Biochemist: A tyrosine stands out on one strand of our target, small nuclear ribonucleoprotein F, flanked by a leucine and an isoleucine. Here are the two chains.

Target: QSLPLNPKPFLNGLTGKPVMVKLKWGMEYKGYLVSVDGYMNMQLANTEEYIDGALSGHLGEVLIRCNNVLYIRGVEEEEEDGEMRE

Starting minibinder: SLNVLFFEEITLQGYKVMLINGMVIGEGEDGNYHPNISEEVDYFFTDEDITEEEIEEILADPEAQEAIEEAKEDLIEEAERNAEAILQDFINSQ

Modelled complex:
């Protein structure tokens, strides 16, 4: 049988990396994905909140429940060190 | 390449089910970046107390299977609606 299991394998490649999480409600959060628990709660660090593409605040550590998430993706941090990457 | 994960939650017989779909933005043979949305959507039950027996009972119900398939289609469509904006953000961050 192939019952659904914990989705950690799908998120494992993003753990420890900078991510952007778009919520169903329109807010965006950029931060480092620290962990994902078995209930799909996502813990971000150094998190910035964006509304309509504009930075609206720095929240630090944030817990995001997966049911609020529209999507998550990785973000490159190349601006900070000046390096261009594919 | 950029990996993007899309999520949707539905409720089946009082239990929560999370659907997840992947999209990869990568450089094609033409040197341009393109979104590639997976046609396979995974799902899983996120309830702490649900058992394998309960999952099997839920999935045996044709209405539950139909709801899951509809949710998969909805999630793929949502990924399609967001793909260009995500691509553009990725390109602008290069």
């Amino acid at each position: 049988q192939s019952l659904p299991l914990n989705p950690k394998p799908f998120l494992n490649g993003l753990t420890g990396k900078p991510v952007m999480v778009k919520l169903k409600w329109g807010m965006e959060y950029k931060g480092y994905l620290v962990s994902v628990d078995g209930y799909m709660n996502m813990q971000l660090a150094n998190t910035e909140e964006y509304i309509d593409g504009a930075l609206s605040g720095h929240l630090g550590e944030v817990l995001i429940r997966c049911n609020n998430v529209l999507y998550i993706r990785g973000v490159e941090e190349e601006e900070e060190d000046g390096e261009m990457r594919e | 390449s950029l990996n993007v994960l899309f999520f949707e939650e539905i409720t089946l017989q009082g239990y929560k089910v999370m659907l997840i779909n992947g999209m990869v933005i990568g450089e094609g043979e033409d040197g341009n970046y393109h979104p590639n949305i997976s046609e396979e959507v995974d799902y899983f039950f996120t309830d702490e107390d649900i058992t394998e027996e309960e999952i099997e009972e839920i999935l045996a119900d044709p209405e539950a299977q139909e709801a899951i398939e509809e949710a998969k289609e909805d999630l793929i469509e949502e990924a399609e609606r967001n793909a260009e904006a995500i691509l553009q953000d990725f390109i602008n961050s290069q």

How do they meet?

Structural biologist: Every structure and binding outcome here is computed, not measured. The binder's first strand pairs with that target strand, making backbone hydrogen bonds from binder L5 to target I72 and binder F7 to target L70. The tyrosine, Y71, is surrounded by binder V4, F6, N82 and I86. Each mutant is compared with the baseline, the best design so far.

Biochemist: Suppose the binder acquires E to Y at position 48 and E to Y at position 78. Which way does binding move?

Structural biologist: Downward, the prediction says. Loop residue E48 rests against target Y39, and E78, in the second helix, against target L70. Tyrosines might seem to suit such neighbors, but the mutant has no reliable placement, so its contacts cannot explain the loss.

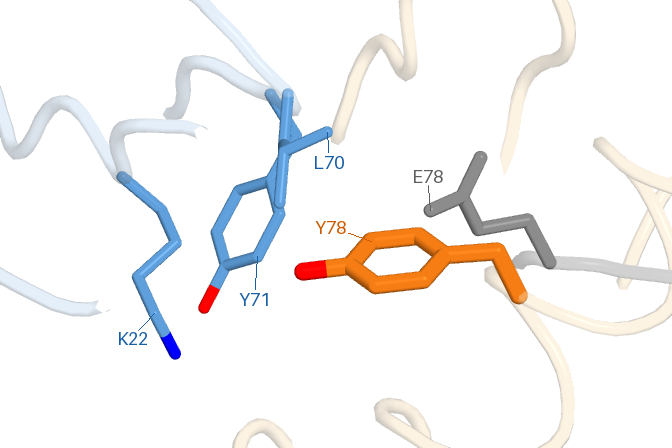
E to Y at position 78 near target K22, L70 and Y71, with the old side chain gray, the new one orange and target residues blue. Only one of the repeated predictions is pictured each time, with dashes for its possible hydrogen bonds; some don't hold up in repeat predictions, and the text doesn't count them.

Biochemist: True or false: E to D at position 9 with M to Q at position 18 weakens the binder.

Structural biologist: False; predicted binding barely shifts. These strand residues lie against target N67, with M18 also reaching C66. The shorter D9 only grazes target K24 and N67, and the more polar Q18 grazes M40 and C66. Snug contact seems dispensable here.

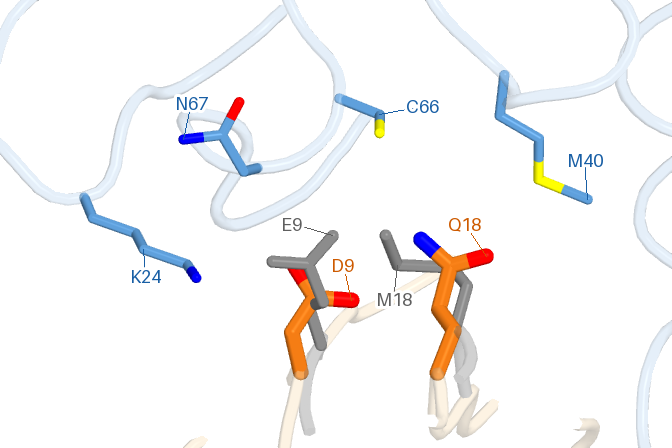
M to Q at position 18 and E to D at position 9, with target K24, M40, C66 and N67.

Biochemist: Is binding preserved with F to L at position 7 and E to Q at position 8?

Structural biologist: Preserved and improved, in the prediction, so this becomes the baseline. F7 touches target M40, M42, V69 and I72, while L7 keeps M40 and the backbone bond to L70. Position 8 makes no lasting contact either way. Leucine may fit this greasy patch more comfortably, or losing a negative charge may help; the pair cannot tell us which.

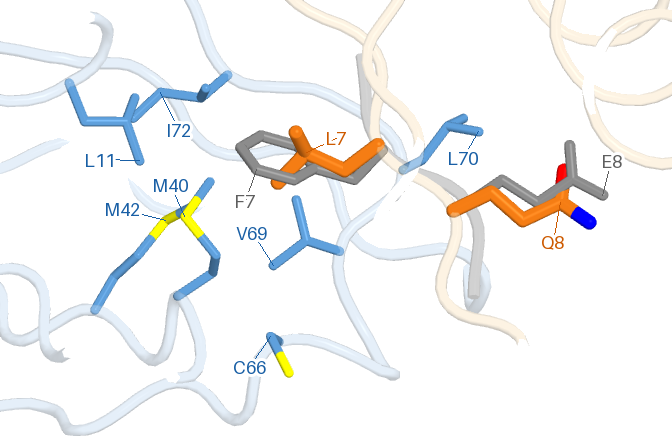
F to L at position 7 and E to Q at position 8, with target M40, M42, V69, L70 and I72.

Biochemist: Is L to V at position 7 with E to V at position 9 better, worse or the same for binding?

Structural biologist: Worse, as modelled. V7 keeps the backbone bond but trades target M40 for V69, while V9 touches C66 as well as N67. Valine suits strands, but may be too short at position 7.

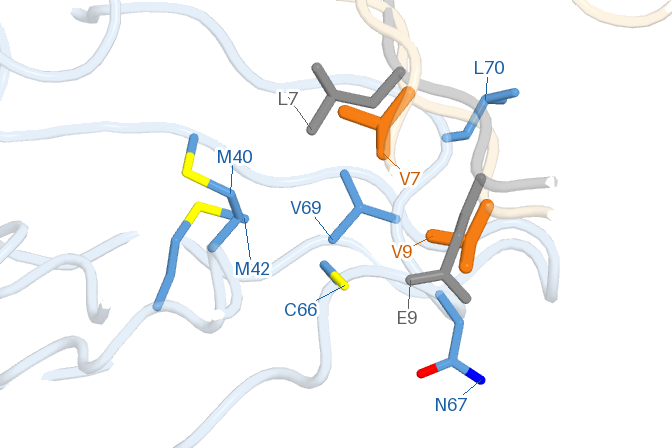
L to V at position 7 and E to V at position 9, with target M40, C66, N67 and V69.

Biochemist: Does F to G at position 44 with E to Y at position 48 gain or lose affinity?

Structural biologist: It loses predicted affinity. F44, on the fourth strand, covers target P4 and M40, whereas glycine merely brushes target L5. Y48 loses hold of target Y39, and the binder shifts position. Removing the ring plausibly leaves a hydrophobic gap, though both swaps may contribute.

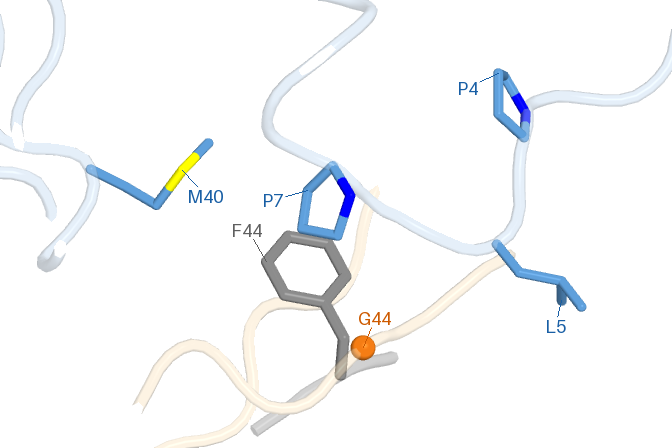
F to G at position 44, with target P4, L5, P7 and M40.

Biochemist: True or false: K to N at position 16 with I to S at position 86 costs some binding.

Structural biologist: True, and the predicted loss is large, with no dependable complex. K16, on the second strand, has no steady partner in the baseline, but helical I86 leans on target Y71. A small, polar serine would probably cover that ring poorly, though it is not tested alone.

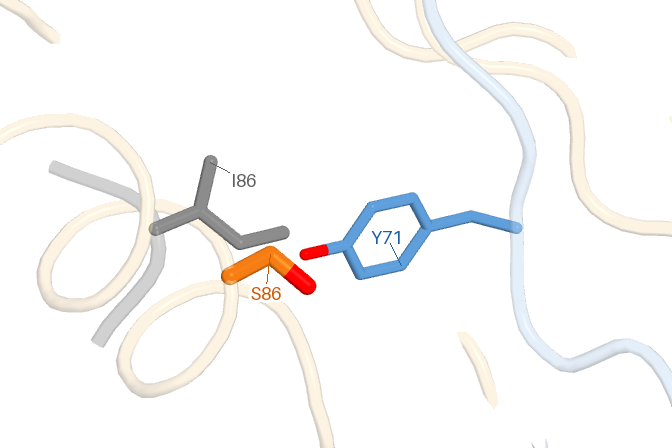
I to S at position 86, with target Y71.

Biochemist: If the baseline acquires D to E at position 89, where does binding go?

Structural biologist: Probably nowhere; the prediction stays flat. The longer side chain reaches from the second helix to form a salt bridge with target R73, but remains near the like-charged E28. Attraction and repulsion may offset each other. The baseline keeps D89.

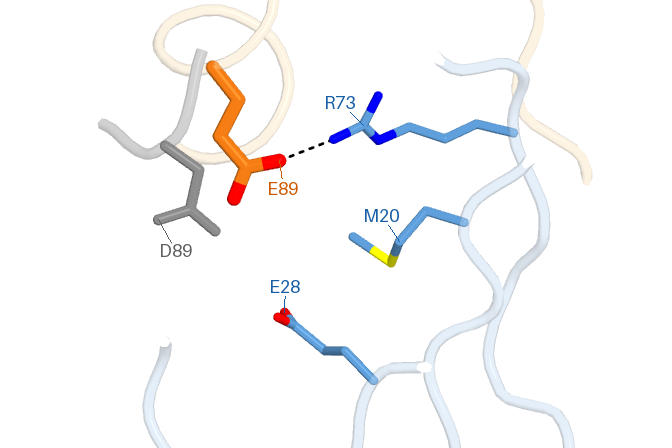
D to E at position 89, with target E28 and R73.

Biochemist: True or false: E to S at position 56 with I to F at position 86 makes a weaker binder.

Structural biologist: True, it is predicted to be weaker. Position 56, in the first helix, stays clear of the target, and F86 meets target Y71 just as isoleucine does. The contacts leave the loss unexplained, though serine generally favors helices less than glutamate.

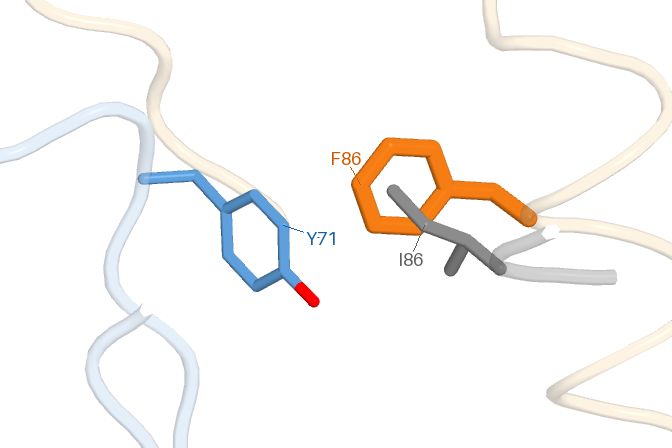
E to S at position 56 aside, this view shows I to F at position 86, with target Y71.

Biochemist: Does binding survive N to K at position 3 and F to W at position 6?

Structural biologist: It is reduced, by the model's account. N3 skims target I72, R73 and G74, whereas K3 lies against target L5 and F10. W6 keeps phenylalanine's partners, target L70 and Y71. A charge beside hydrophobic residues or a bulkier ring on the pairing strand could be responsible.

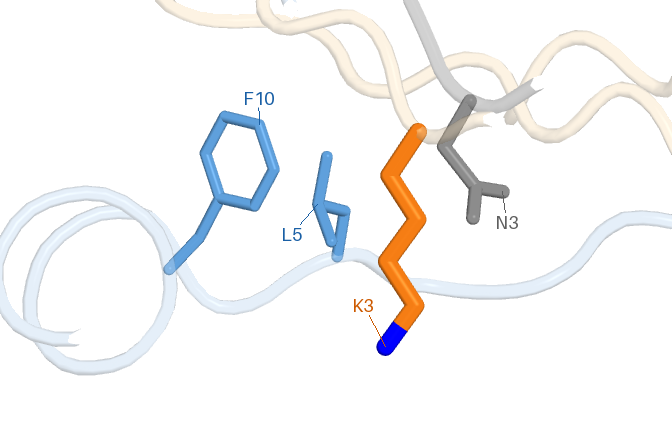
N to K at position 3, with target L5 and F10.

Biochemist: Better, worse or the same: F to Y at position 6 with F to I at position 44?

Structural biologist: Far worse, as computed, and the binder finds no convincing position. The swaps alter two hydrophobic contacts at once, F6 against target L70 and Y71, and F44 against P4 and M40. One adds a hydroxyl and the other removes a ring.

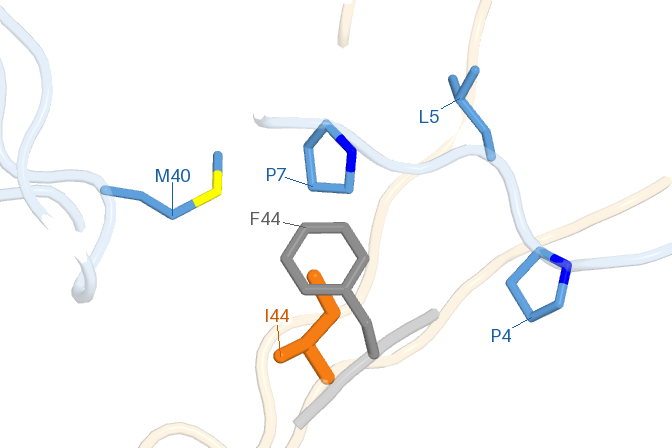
F to I at position 44, with target P4, L5, P7 and M40.

Biochemist: Is affinity gained or lost with L to N at position 7 and F to E at position 45?

Structural biologist: Much is lost in the prediction, and the docking becomes uncertain. Asparagine puts a polar group where leucine meets target M40. F45, on the fourth strand, has no steady target contact, but may support the binder's own fold, which a charge could upset.

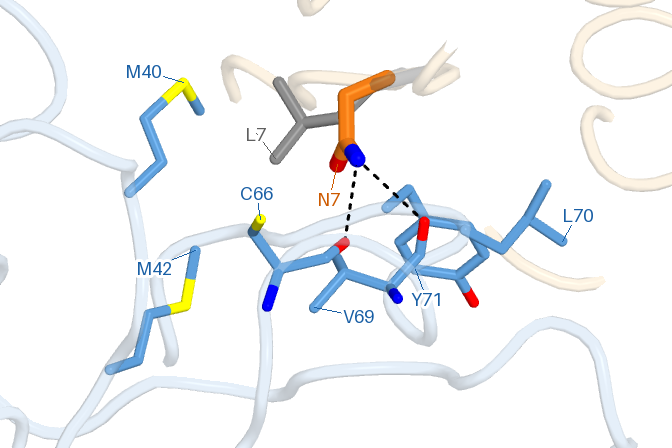
L to N at position 7, with target M40, M42, V69 and L70.

Biochemist: True or false: F to A at position 44 with E to D at position 48 sacrifices binding.

Structural biologist: True, predicted binding falls. D48 stays against target Y39 and adds a hydrogen bond to it, but A44 loses target P4 and M40. As with glycine, I suspect the side chain at 44 is too small.

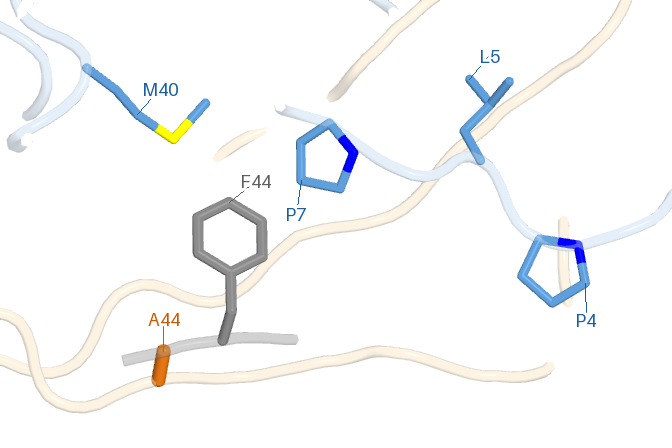
F to A at position 44, with target P4, L5, P7 and M40.

Biochemist: Imagine only E to Y at position 48. Which direction does binding take?

Structural biologist: Downward, most likely. Tyrosine lies against target Y39, as glutamate does, so the contacts offer no explanation. Since this swap lowers the prediction alone, it may share the blame in both earlier mutants that contain it.

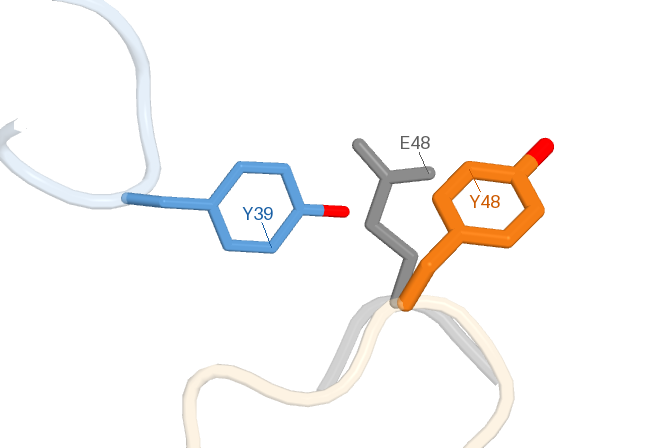
E to Y at position 48 beside target Y39, with the old binder laid onto the new pose.

Biochemist: True or false: F to I at position 45 with I to Y at position 86 weakens binding.

Structural biologist: True, sharply so in the model, which yields no trustworthy arrangement. Tyrosine may crowd the spot where I86 meets target Y71, or isoleucine may support the binder less well than F45.

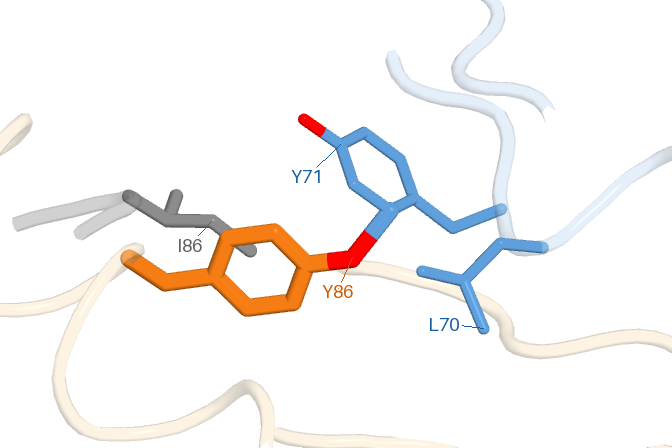
I to Y at position 86, with target L70 and Y71.

Biochemist: Is binding preserved with F to M at position 6?

Structural biologist: Yes, essentially preserved in the prediction. Methionine keeps target L70 and Y71, while binder N3 picks up target L5 and binder T46 picks up Y39. A flexible hydrophobic chain apparently serves as well as a ring. The baseline keeps F6.

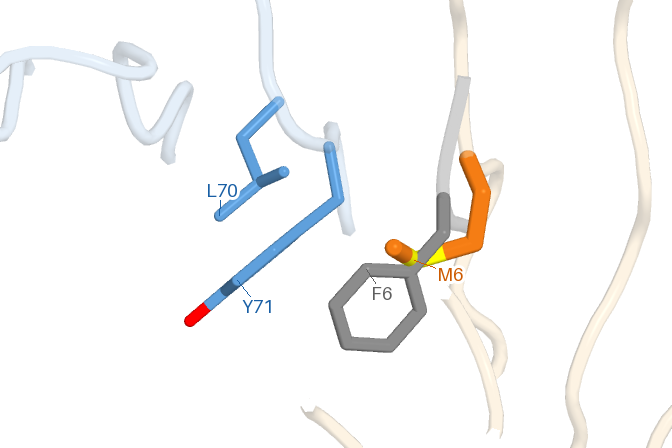
F to M at position 6, with target L70 and Y71.

Biochemist: How does F to I at position 44 with E to M at position 52 compare?

Structural biologist: The same, as predicted, so neither is kept. I44 only lightly touches target L5, P7 and M40, replacing firmer contact with P4 and M40. Position 52, in the first helix, stays off the target. Isoleucine seems tolerable, which casts suspicion on Y6 in its earlier pairing.

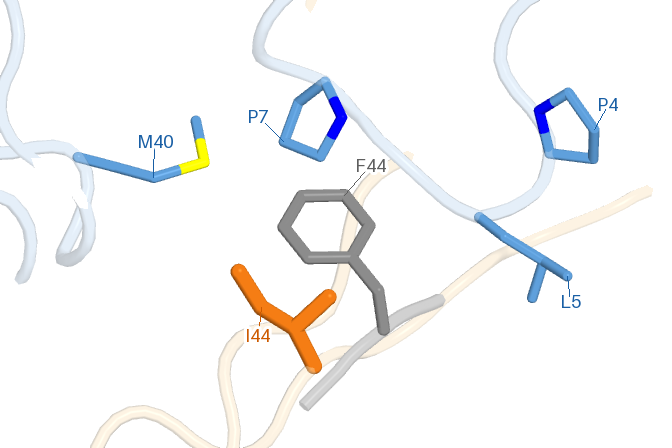
F to I at position 44, with target P4, L5, P7 and M40.

Biochemist: Does F to M at position 45 with D to W at position 89 gain or lose affinity?

Structural biologist: It loses heavily in the calculation, with no settled binding mode. Tryptophan removes the like charge near target E28 but brings considerable bulk to a charged patch. Position 45 also loses its ring again, so either could matter.

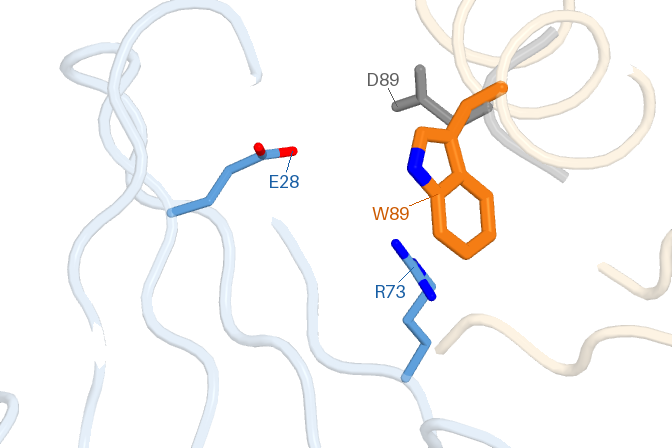
D to W at position 89, with target E28 and R73.

Biochemist: True or false: F to W at position 45 with E to W at position 48 costs binding.

Structural biologist: False; it gains predicted binding and becomes the baseline. W45 still has no steady target contact, and W48 touches target Y39 more lightly than glutamate does, so the contacts do not account for the gain. A large aromatic at 45 may brace the binder, which would fit the losses with E, I and M there, but all those swaps come in pairs.

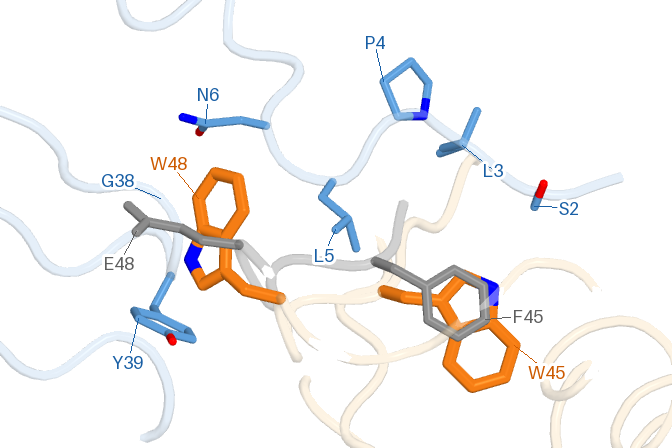
F to W at position 45 and E to W at position 48, with target L3, P4, L5, G38 and Y39.

Biochemist: If the baseline acquires G to M at position 22, which way does binding move?

Structural biologist: Upward, and by a large predicted margin, so the swap is kept. Glycine, on the second strand, makes no steady contact, while methionine reaches F10 on a target helix. It probably fills empty space and covers more of that ring, which binder L5 already touches.

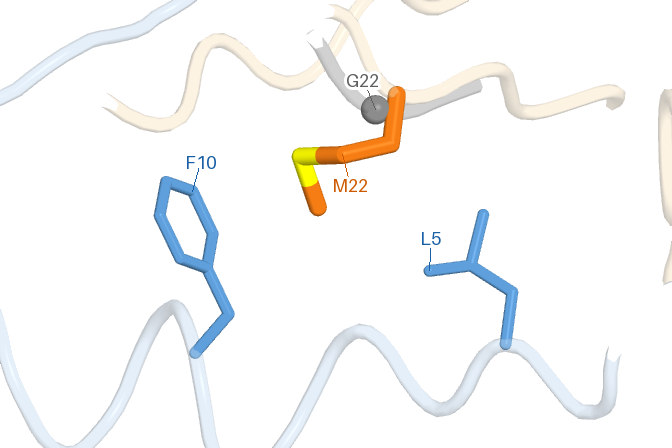
G to M at position 22, with target L5 and F10.

Biochemist: Which design comes out best overall?

Structural biologist: That one, carrying L7, Q8, M22, W45 and W48. Its modelled interface is confident, and its predicted binding is far better than the start's.

Final design: SLNVLFLQEITLQGYKVMLINMMVIGEGEDGNYHPNISEEVDYFWTDWDITEEEIEEILADPEAQEAIEEAKEDLIEEAERNAEAILQDFINSQ

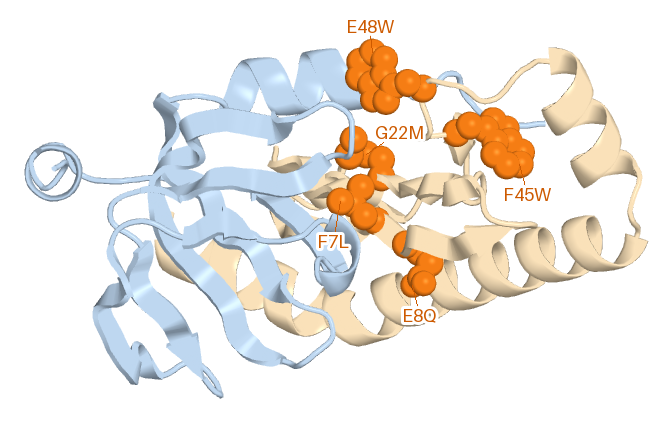
The whole final complex, with the target pale blue, the binder pale orange and the side chains that differ from the start as orange spheres.

Biochemist: So what does this target want from a binder?

Structural biologist: The predictions favor a strand paired with target L70 and I72, with hydrophobic side chains around it. On the binder, that means L5 against target F10, L11 and I72; phenylalanine or methionine at 6 and isoleucine at 86 against Y71; and leucine at 7 with a sizable hydrophobe at 44 against M40. Methionine at 22, reaching target F10, is the clearest single gain. Tryptophans at 45 and 48 are favored as a pair, while an acid at 89 can pair with target R73, with no evident benefit from lengthening it.

The predictions disfavor tyrosine at 48. On the less certain evidence of paired swaps, they also disfavor tiny residues at 44, valine or asparagine at 7, tyrosine or tryptophan at 6, serine or aromatics at 86, and losing the ring at 45.